# Editing a nanobody against a TrmB N-terminal domain

The target is a transcription regulator TrmB N-terminal domain-containing protein from the TACK group: MAKAANIKRKIQEEELLQILKEKGPLTRTELMEITGVPRTTLYDKLVKLILKGKVRKVPVKGNGRGRPKVYYEVVS

The starting binder is a nanobody: QVQLQESGGGLVQAGGSLRLSCVASGRIDSPYLMVWFRQAPGKERKFVAAIDDDMTSYAESVKGRFTISRDNAKNTVHLQMNSLKPEDTAVYYCHSQDFLIRRPYWGKGTQVTVSS

Here is the predicted structure of the unmutated complex.
């Protein structure tokens, strides 16, 4: 039994939504750091929440130039 | 506002391939979530694939057979569909969500028919 419980293979949509309610807005990288869930699994769940209208993605241009930074937040 | 136009549908034999395109027009200042849905006769519309920057997501039923990609120079999203099966027969819709969660945008759909 590894402390690898900190690397969650799965997360429920409601759990992800609650994290965004408490700590959002957050980037996918920040969500990965908080949850330990792989980026692709998080994205699968975020897409579902976005399509249900519960979460939105918000691109924010950073000062460091390059592609806009994207974070996710709960739709009020 | 964003307008979406699908193309590339048609009739193909099982095991064959098709490439769908969705051209987005209008003001695009930031990355959008672009999504393919499909609706088979008598069934509800179902998610197929989504793309957002470099990230992709797929329905389990199409993983390994379909590939979504984006050509930013032409504001076009593609769905490469390989190893097609009769159960892939559906109208395929392109869908876009802008970054401010405005009204969703839908294309008119393109028919894909896979015969055995």
């Amino acid at each position: 039994m590894a402390k690898a419980a900190n690397i969650k293979r799965k997360i429920q949509e409601e759990e992800l939504l609650q994290i965004l309610k408490e700590k959002g807005p957050l980037t996918r990288t920040e969500l990965m750091e908080i949850t330990g869930v792989p980026r692709t699994t998080l994205y699968d769940k975020l897409v579902k929440l976005i399509l249900k209208g519960k979460v939105r993605k918000v691109p924010v241009k950073g000062n460091g130039r390059g592609r806009p930074k994207v974070y996710y937040e709960v739709v009020s | 506002q964003v307008q979406l136009q699908e193309s590339g549908g048609g009739l193909v034999q099982a095991g064959g391939s098709l490439r769908l395109s969705c051209v987005a027009s209008g003001r695009i200042d930031s990355p959008y979530l672009m999504v393919w849905f499909r609706q088979a006769p008598g069934k509800e519309r179902k998610f197929v694939a989504a793309i957002d920057d470099d990230m992709t997501s797929y329905a389990e039923s199409v993983k390994g057979r379909f590939t979504i990609s984006r050509d930013n120079a032409k504001n076009t999203v593609h769905l490469q569909m390989n190893s097609l099966k009769p159960e892939d027969t559906a109208v395929y819709y392109c869908h876009s969500q802008d970054f401010l969660i405005r009204r969703p945008y839908w294309g008119k759909g393109t028919q894909v028919t896979v015969s055995s």

The target's site spans helices (Arg28, Tyr43, Asp44, Val47, Ile50, Leu51), strands (Arg56 to Pro59, Val70, Tyr72) and a loop (Arg67). Numbering is sequential along each chain, not by an antibody scheme. Every edit is to the binder and is made on the running best, initially the starting design. All structures and effects are computed, and none has experimental confirmation.

## CDR2 and the target's Tyr43 helix

The binder's Asp53, in CDR2, has no lasting contact with the target. Does p.Asp53Thr strengthen binding?

Prediction: No, modelled binding stays about the same. Threonine makes no stable contact either, and the edit is not kept.

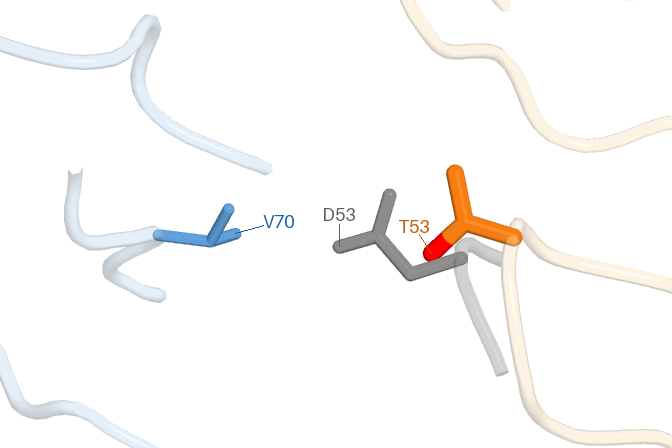
Close-up of p.Asp53Thr with target Val70, showing the old side chain in gray, the new one in orange and the target in blue. Here and below, any dashes link polar atoms that lie close in one sampled model; the text counts only contacts that most of the models share.

The binder's Thr56 grazes target Tyr43 and Asp44, while Leu100 in CDR3 has no regular partner. Would a variant with p.Thr56Gln and p.Leu100Pro outcompete the running best?

Prediction: Plausibly not; they look evenly matched. Gln56 only brushes target Tyr43, and Pro100 target Arg56. Neither edit is kept.

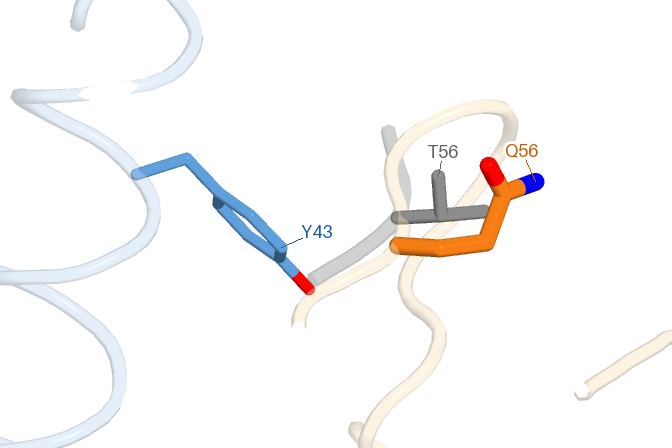
Close-up of p.Thr56Gln with target Tyr43.

The binder's Asp52 lies against target Tyr43, makes a backbone hydrogen bond with it, and forms a salt bridge with target Lys57. Assume p.Asp52Ser is introduced. Is binding predicted to drop?

Prediction: Yes, steeply. No reliable bound pose emerges. Serine is shorter and uncharged, so losing the salt bridge is a likely cause.

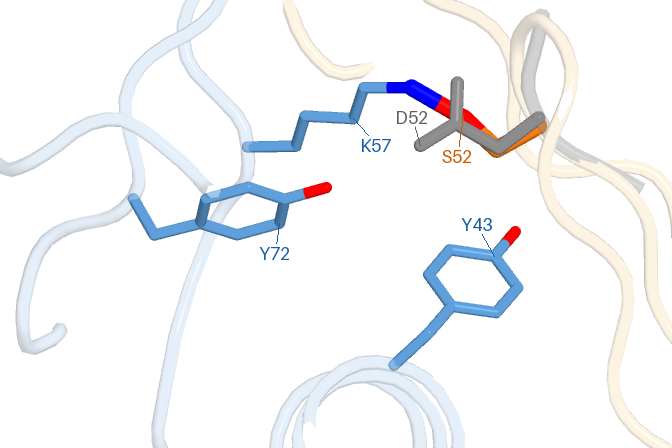
Close-up of p.Asp52Ser with target Tyr43, Lys57 and Tyr72.

The binder's Ser57 rests on target Tyr43 and hydrogen-bonds to Asp44. Is p.Ser57Glu enhancing, neutral or detrimental for affinity?

Prediction: Strongly detrimental. The binder's placement becomes uncertain. Glutamate probably crowds the helix and sets a negative charge beside target Asp44.

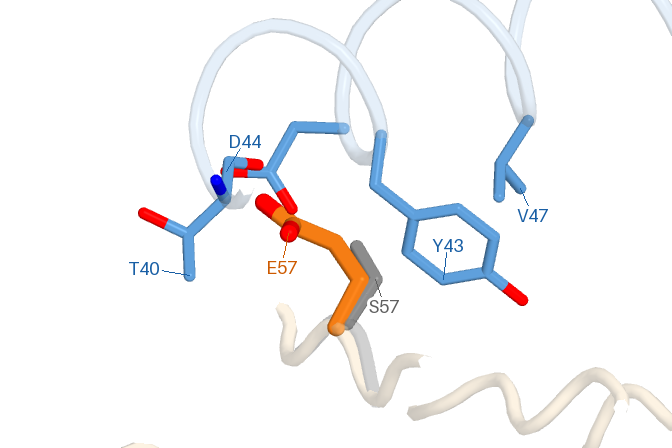
Close-up of p.Ser57Glu, laid onto the earlier design's pose, with target Thr40, Tyr43, Asp44 and Val47.

The binder's Met55 packs against target Arg28, Thr40 and Tyr43. Does p.Met55Gly strengthen binding?

Prediction: Yes, modelled binding strengthens, and this variant becomes the running best. Gly55 makes a backbone hydrogen bond to target Tyr43. The binder's Asp54 gains a salt bridge with target Lys57 and its Leu33 reaches target Val47 and Leu51, although its Phe99 leaves target Pro59. Removing the side chain may let CDR2 settle closer to the helix.

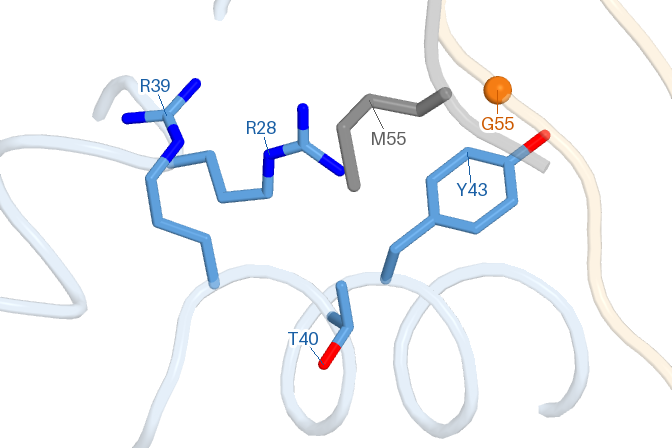
Close-up of p.Met55Gly with target Arg28, Arg39, Thr40 and Tyr43.

The binder's Ile51 skims target Tyr43, while its Asp54 packs against that ring and pairs with target Lys57. Would a variant with p.Ile51Leu and p.Asp54Glu outcompete the running best?

Prediction: Yes, plausibly it would, and both edits are carried forward. The binder's Leu51 remains peripheral. Glu54 gives up target Lys57, makes a backbone hydrogen bond with Arg28, and packs against Arg28, Tyr43 and Val70. In the binder's CDR1, Pro31 now meets target Lys57 and Pro59, and Tyr32 gains a backbone hydrogen bond with Lys57. Glutamate's longer reach may help, but this variant cannot separate the edits.

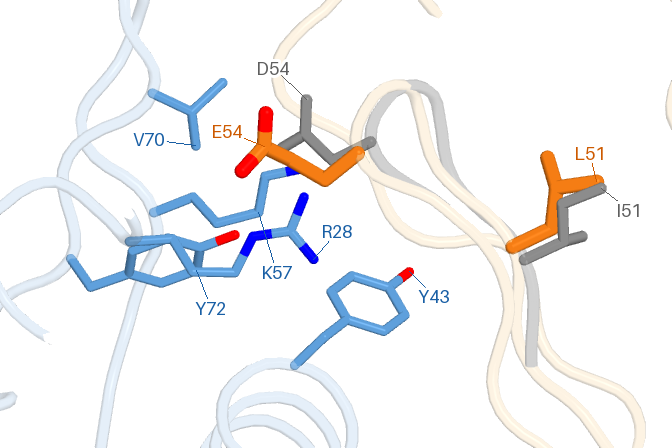
Close-up of p.Ile51Leu and p.Asp54Glu with target Arg28, Tyr43, Lys57, Val70 and Tyr72.

The binder's Glu54 now touches target Arg28, Tyr43 and Val70, and Gly55 hydrogen-bonds to Tyr43. Assume p.Glu54Gln and p.Gly55Met are introduced together. Is binding predicted to drop?

Prediction: Yes, sharply. Gln54 retains only a hydrogen bond to target Arg28. Met55 lies against target Arg28, Arg39, Thr40 and Tyr43 but lacks glycine's hydrogen bond. The lost charge, the added bulk or both could be responsible.

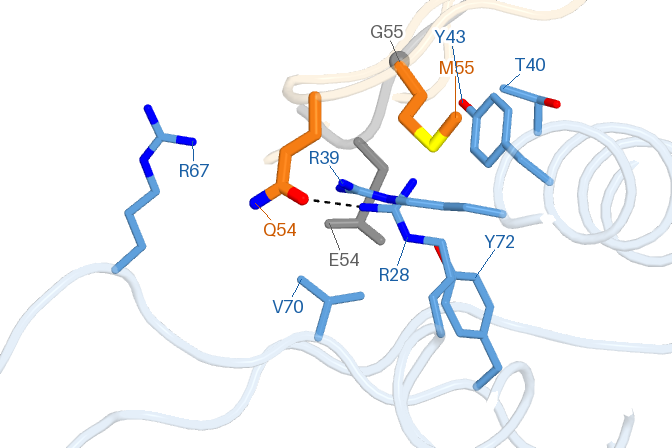
Close-up of p.Glu54Gln and p.Gly55Met with target Arg28, Arg39, Thr40, Tyr43, Arg67, Val70 and Tyr72.

The binder's Gly55 meets target Tyr43 through its backbone. Is p.Gly55Tyr enhancing, neutral or detrimental?

Prediction: Strongly detrimental. The complex has no dependable pose, presumably because a ring cannot fit where the loop approaches the helix.

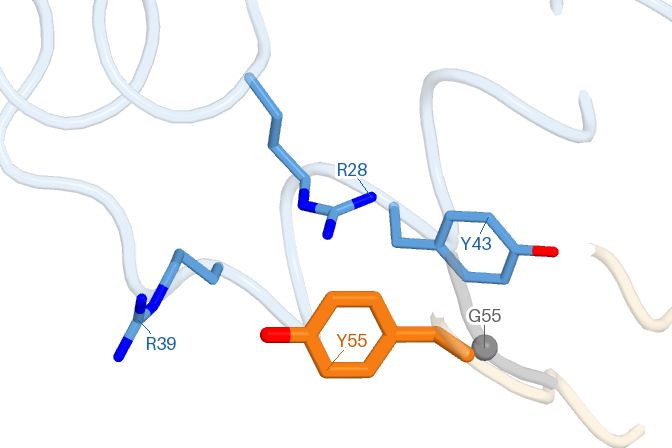
Close-up of p.Gly55Tyr with target Arg28, Arg39 and Tyr43.

## CDR1 and the target's strands

The binder's Pro31 sits against target Lys57 and Pro59. Does p.Pro31Phe strengthen binding?

Prediction: Yes, modelled binding strengthens, giving a new running best. Phe31 covers target Lys57, Val58, Pro59 and Val70 and makes a backbone hydrogen bond with Lys57. The binder's Tyr32 loses its own bond to that lysine, while its Glu54 and Ser57 stop packing against target Arg28 and Val47, respectively. Broad contact between the ring and the strands' nonpolar surface probably outweighs these losses.

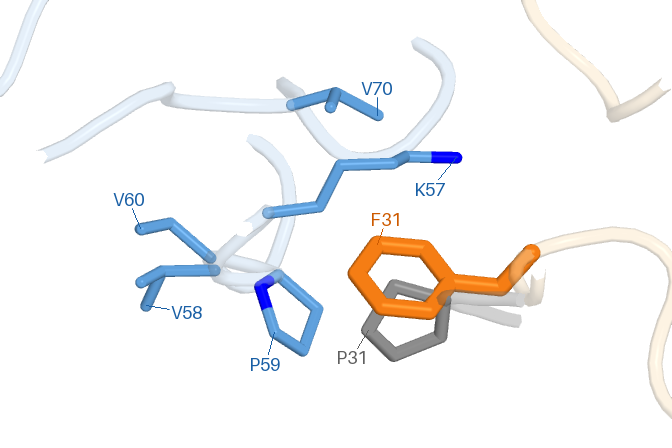
Close-up of p.Pro31Phe with target Lys57, Val58, Pro59, Val60 and Val70.

The binder's Tyr32 now has no consistent partner, and its Leu51 just grazes target Tyr43. Would a variant with p.Tyr32Phe and p.Leu51Ile outcompete the running best?

Prediction: Plausibly not; they look level, and neither edit is kept. Phe32 stays clear of the target, and Ile51 grazes the same tyrosine.

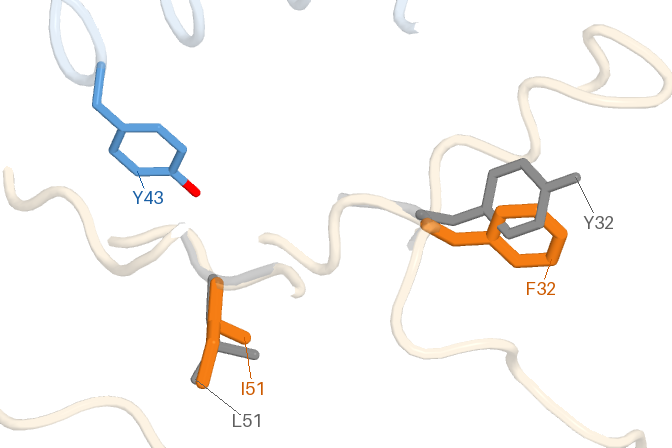
Close-up of p.Tyr32Phe and p.Leu51Ile with target Tyr43.

Assume p.Tyr32Phe is introduced alone, at that same unengaged CDR1 position. Is binding predicted to drop?

Prediction: No, it is predicted to stay level, and Tyr32 remains. Phe32 again finds no partner. Taken with the previous variant, this suggests that leucine and isoleucine are interchangeable at binder position 51, and that p.Asp54Glu supplies the earlier paired gain.

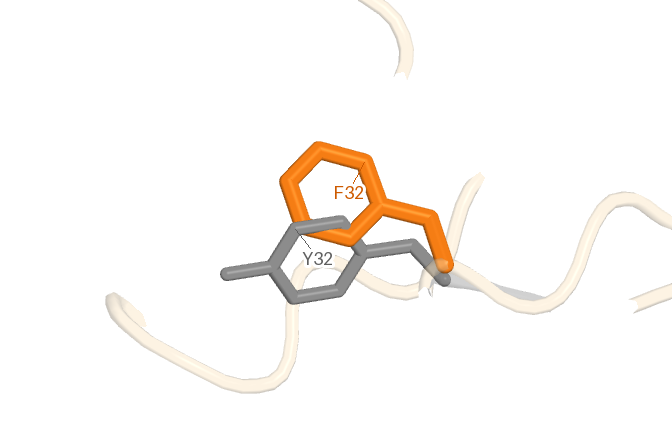
Close-up of p.Tyr32Phe, with no target residue near enough to draw.

## CDR2 between target Arg28 and Asp44

In the running best, Glu54 makes a salt bridge and a backbone hydrogen bond with target Arg28, packs against Tyr43 and Val70, and hydrogen-bonds to Tyr72. Is p.Glu54His enhancing, neutral or detrimental?

Prediction: Detrimental. His54 preserves the backbone bond and packing but loses the salt bridge and the bond to target Tyr72. The binder's Arg102 also comes against the like-charged target Arg56. Position 54 seems to need a negative charge as well as reach.

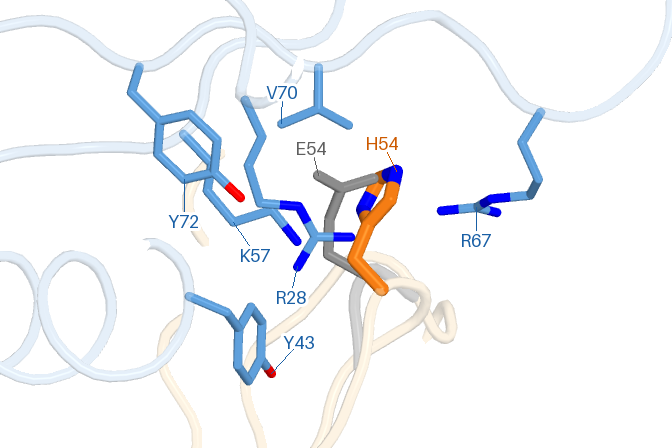
Close-up of p.Glu54His with target Arg28, Tyr43, Lys57, Arg67, Val70 and Tyr72.

The binder's Ser57 still touches target Tyr43 and hydrogen-bonds to Asp44. Does p.Ser57Ala strengthen binding?

Prediction: No, modelled binding gets weaker. Ala57 packs against target Tyr43 and Val47 but has no hydroxyl for Asp44, and the binder's Phe31 loses much of its packing. Together with the glutamate variant, this points to a need for a small hydrogen-bond donor.

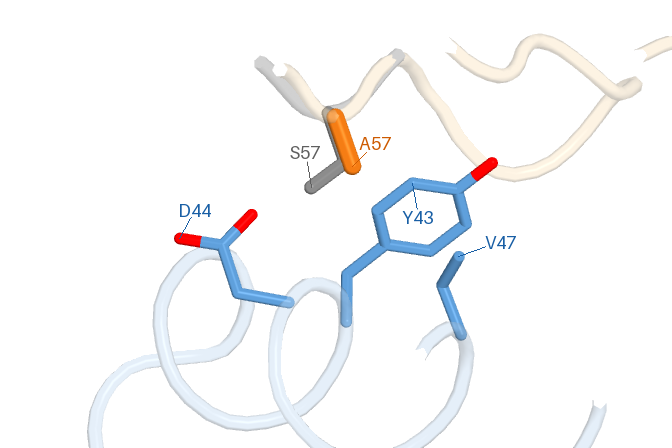
Close-up of p.Ser57Ala with target Tyr43, Asp44 and Val47.

The binder's Gly55 retains its backbone bond to target Tyr43. Would a variant with only p.Gly55Met outcompete the running best?

Prediction: No, plausibly it would lose by a wide margin. Met55 keeps that bond and packs against target Arg39, Thr40 and Tyr43, yet the binder's Phe31 loses its hold on target Lys57 and Val58. Bulk here probably shifts the whole binder, so added local contact comes at a cost elsewhere.

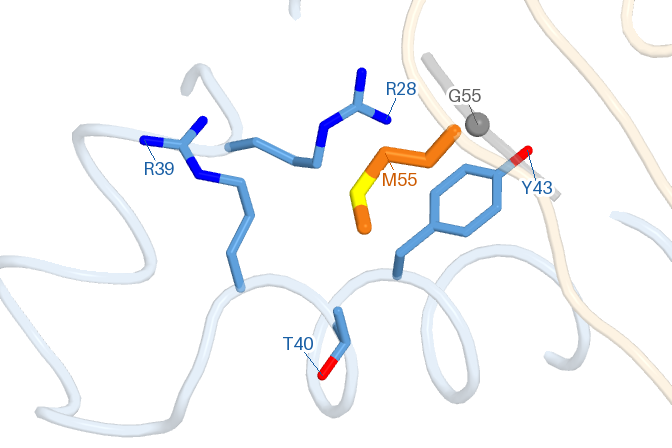
Close-up of p.Gly55Met with target Arg28, Arg39, Thr40 and Tyr43.

The binder's Leu51 makes only glancing contact with target Tyr43. Assume p.Leu51Tyr is introduced. Is binding predicted to drop?

Prediction: No, it is predicted to hold level, and the edit is not kept. Tyr51 is equally peripheral. The binder's Phe99 and Leu100 reach target Arg56 and Pro59, respectively, without evident benefit.

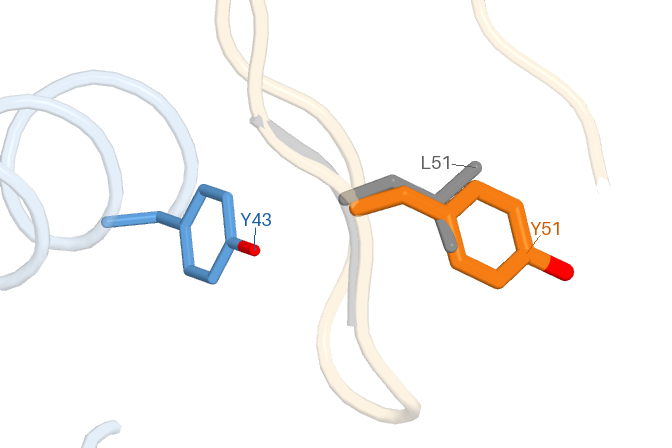
Close-up of p.Leu51Tyr with target Tyr43.

## The target's hydrophobic patch and the binder's CDR3

The binder's Leu33, in CDR1, packs against target Val47 and Leu51. Is p.Leu33Phe enhancing, neutral or detrimental?

Prediction: Strongly detrimental. Phe33 keeps both contacts and adds target Ile50, but the binder's Phe31 loses its backbone bond to target Lys57 and its packing against Lys57 and Val58. The larger side chain may prop CDR1 away from the strand.

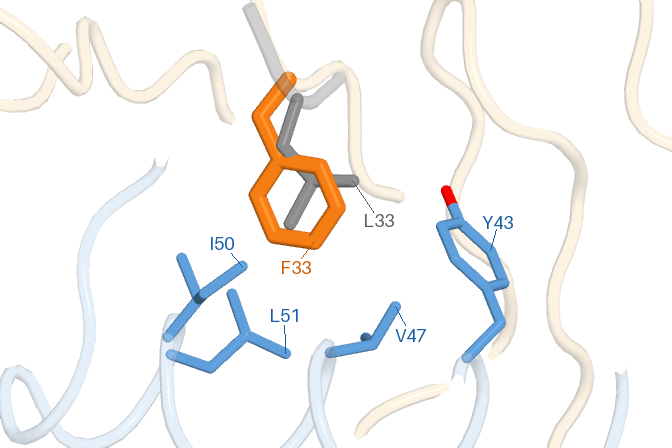
Close-up of p.Leu33Phe with target Tyr43, Val47, Ile50 and Leu51.

With the binder's Leu33 still on target Val47 and Leu51, does p.Leu33Trp strengthen binding?

Prediction: No, modelled binding gets much weaker. Trp33 also adds target Ile50, while the binder's Phe31 loses its bond to target Lys57 and its contact with Val58 and Val70. Both aromatic replacements disturb the same neighbour, suggesting that size matters here as well as hydrophobicity.

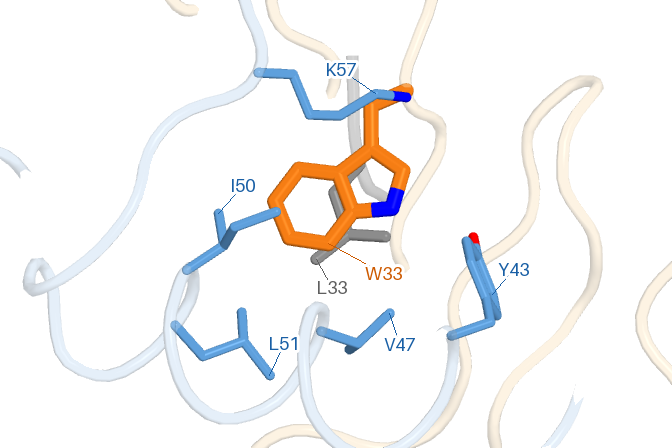
Close-up of p.Leu33Trp with target Tyr43, Val47, Ile50, Leu51 and Lys57.

The binder's Arg103 and Pro104, in CDR3, make no persistent target contacts. Would a variant with p.Arg103Lys and p.Pro104Glu outcompete the running best?

Prediction: Plausibly not; they look evenly matched, and neither edit is kept. Neither new residue engages the target. The binder's Leu100 reaches target Pro59 and its Arg102 nears target Arg56, with no apparent net effect.

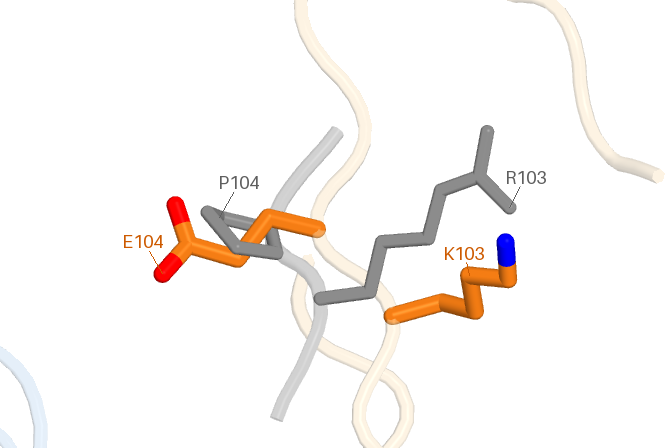
Close-up of p.Arg103Lys and p.Pro104Glu, with no target residue near enough to draw.

## What the target wants from a binder

The best design overall carries p.Pro31Phe, p.Ile51Leu, p.Asp54Glu and p.Met55Gly. It has a confidently modelled interface and is predicted to bind far better than the starting design.

Its sequence is: QVQLQESGGGLVQAGGSLRLSCVASGRIDSFYLMVWFRQAPGKERKFVAALDDEGTSYAESVKGRFTISRDNAKNTVHLQMNSLKPEDTAVYYCHSQDFLIRRPYWGKGTQVTVSS

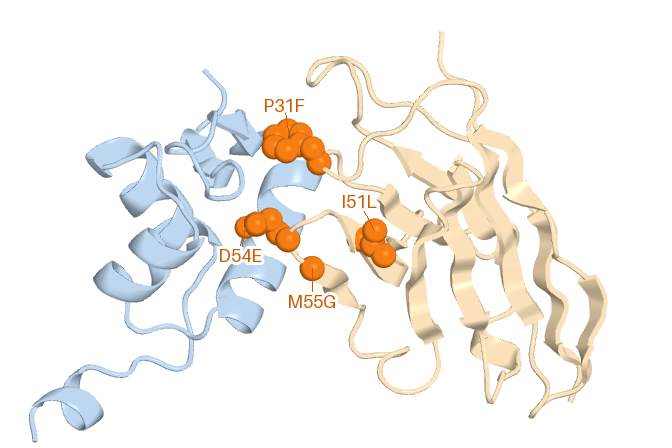
The whole final complex, with the target in pale blue, the binder in pale orange and side chains that differ from the start as orange spheres.

The predictions favor a CDR2 fitted closely around target Tyr43. The binder's Asp52 pairs with target Lys57, and its longer Glu54 reaches target Arg28 and Tyr72. Position 55 does best as glycine, and position 57 as serine, whose hydroxyl serves target Asp44. The binder's Asp53 also pairs with target Lys57 in the final model, though that bridge is untested.

In CDR1, they favor phenylalanine at 31 across the target's strands and leucine at 33 on target Val47 and Leu51. The binder's framework residues Val35, Phe37 and Phe47 also cover that patch, and its Ile101 touches target Arg56, but none of these is varied. The edits tried at binder positions 32, 51, 53, 56, 100, 103 and 104 make little predicted difference.

The predictions argue against removing the negative charge at binder position 52 or 54, placing an acid beside target Asp44 or dropping the hydroxyl that bonds to it, and adding bulk at binder position 33 or 55. Extra contact at one position appears worthwhile only if the rest of the interface, especially the binder's Phe31, stays seated.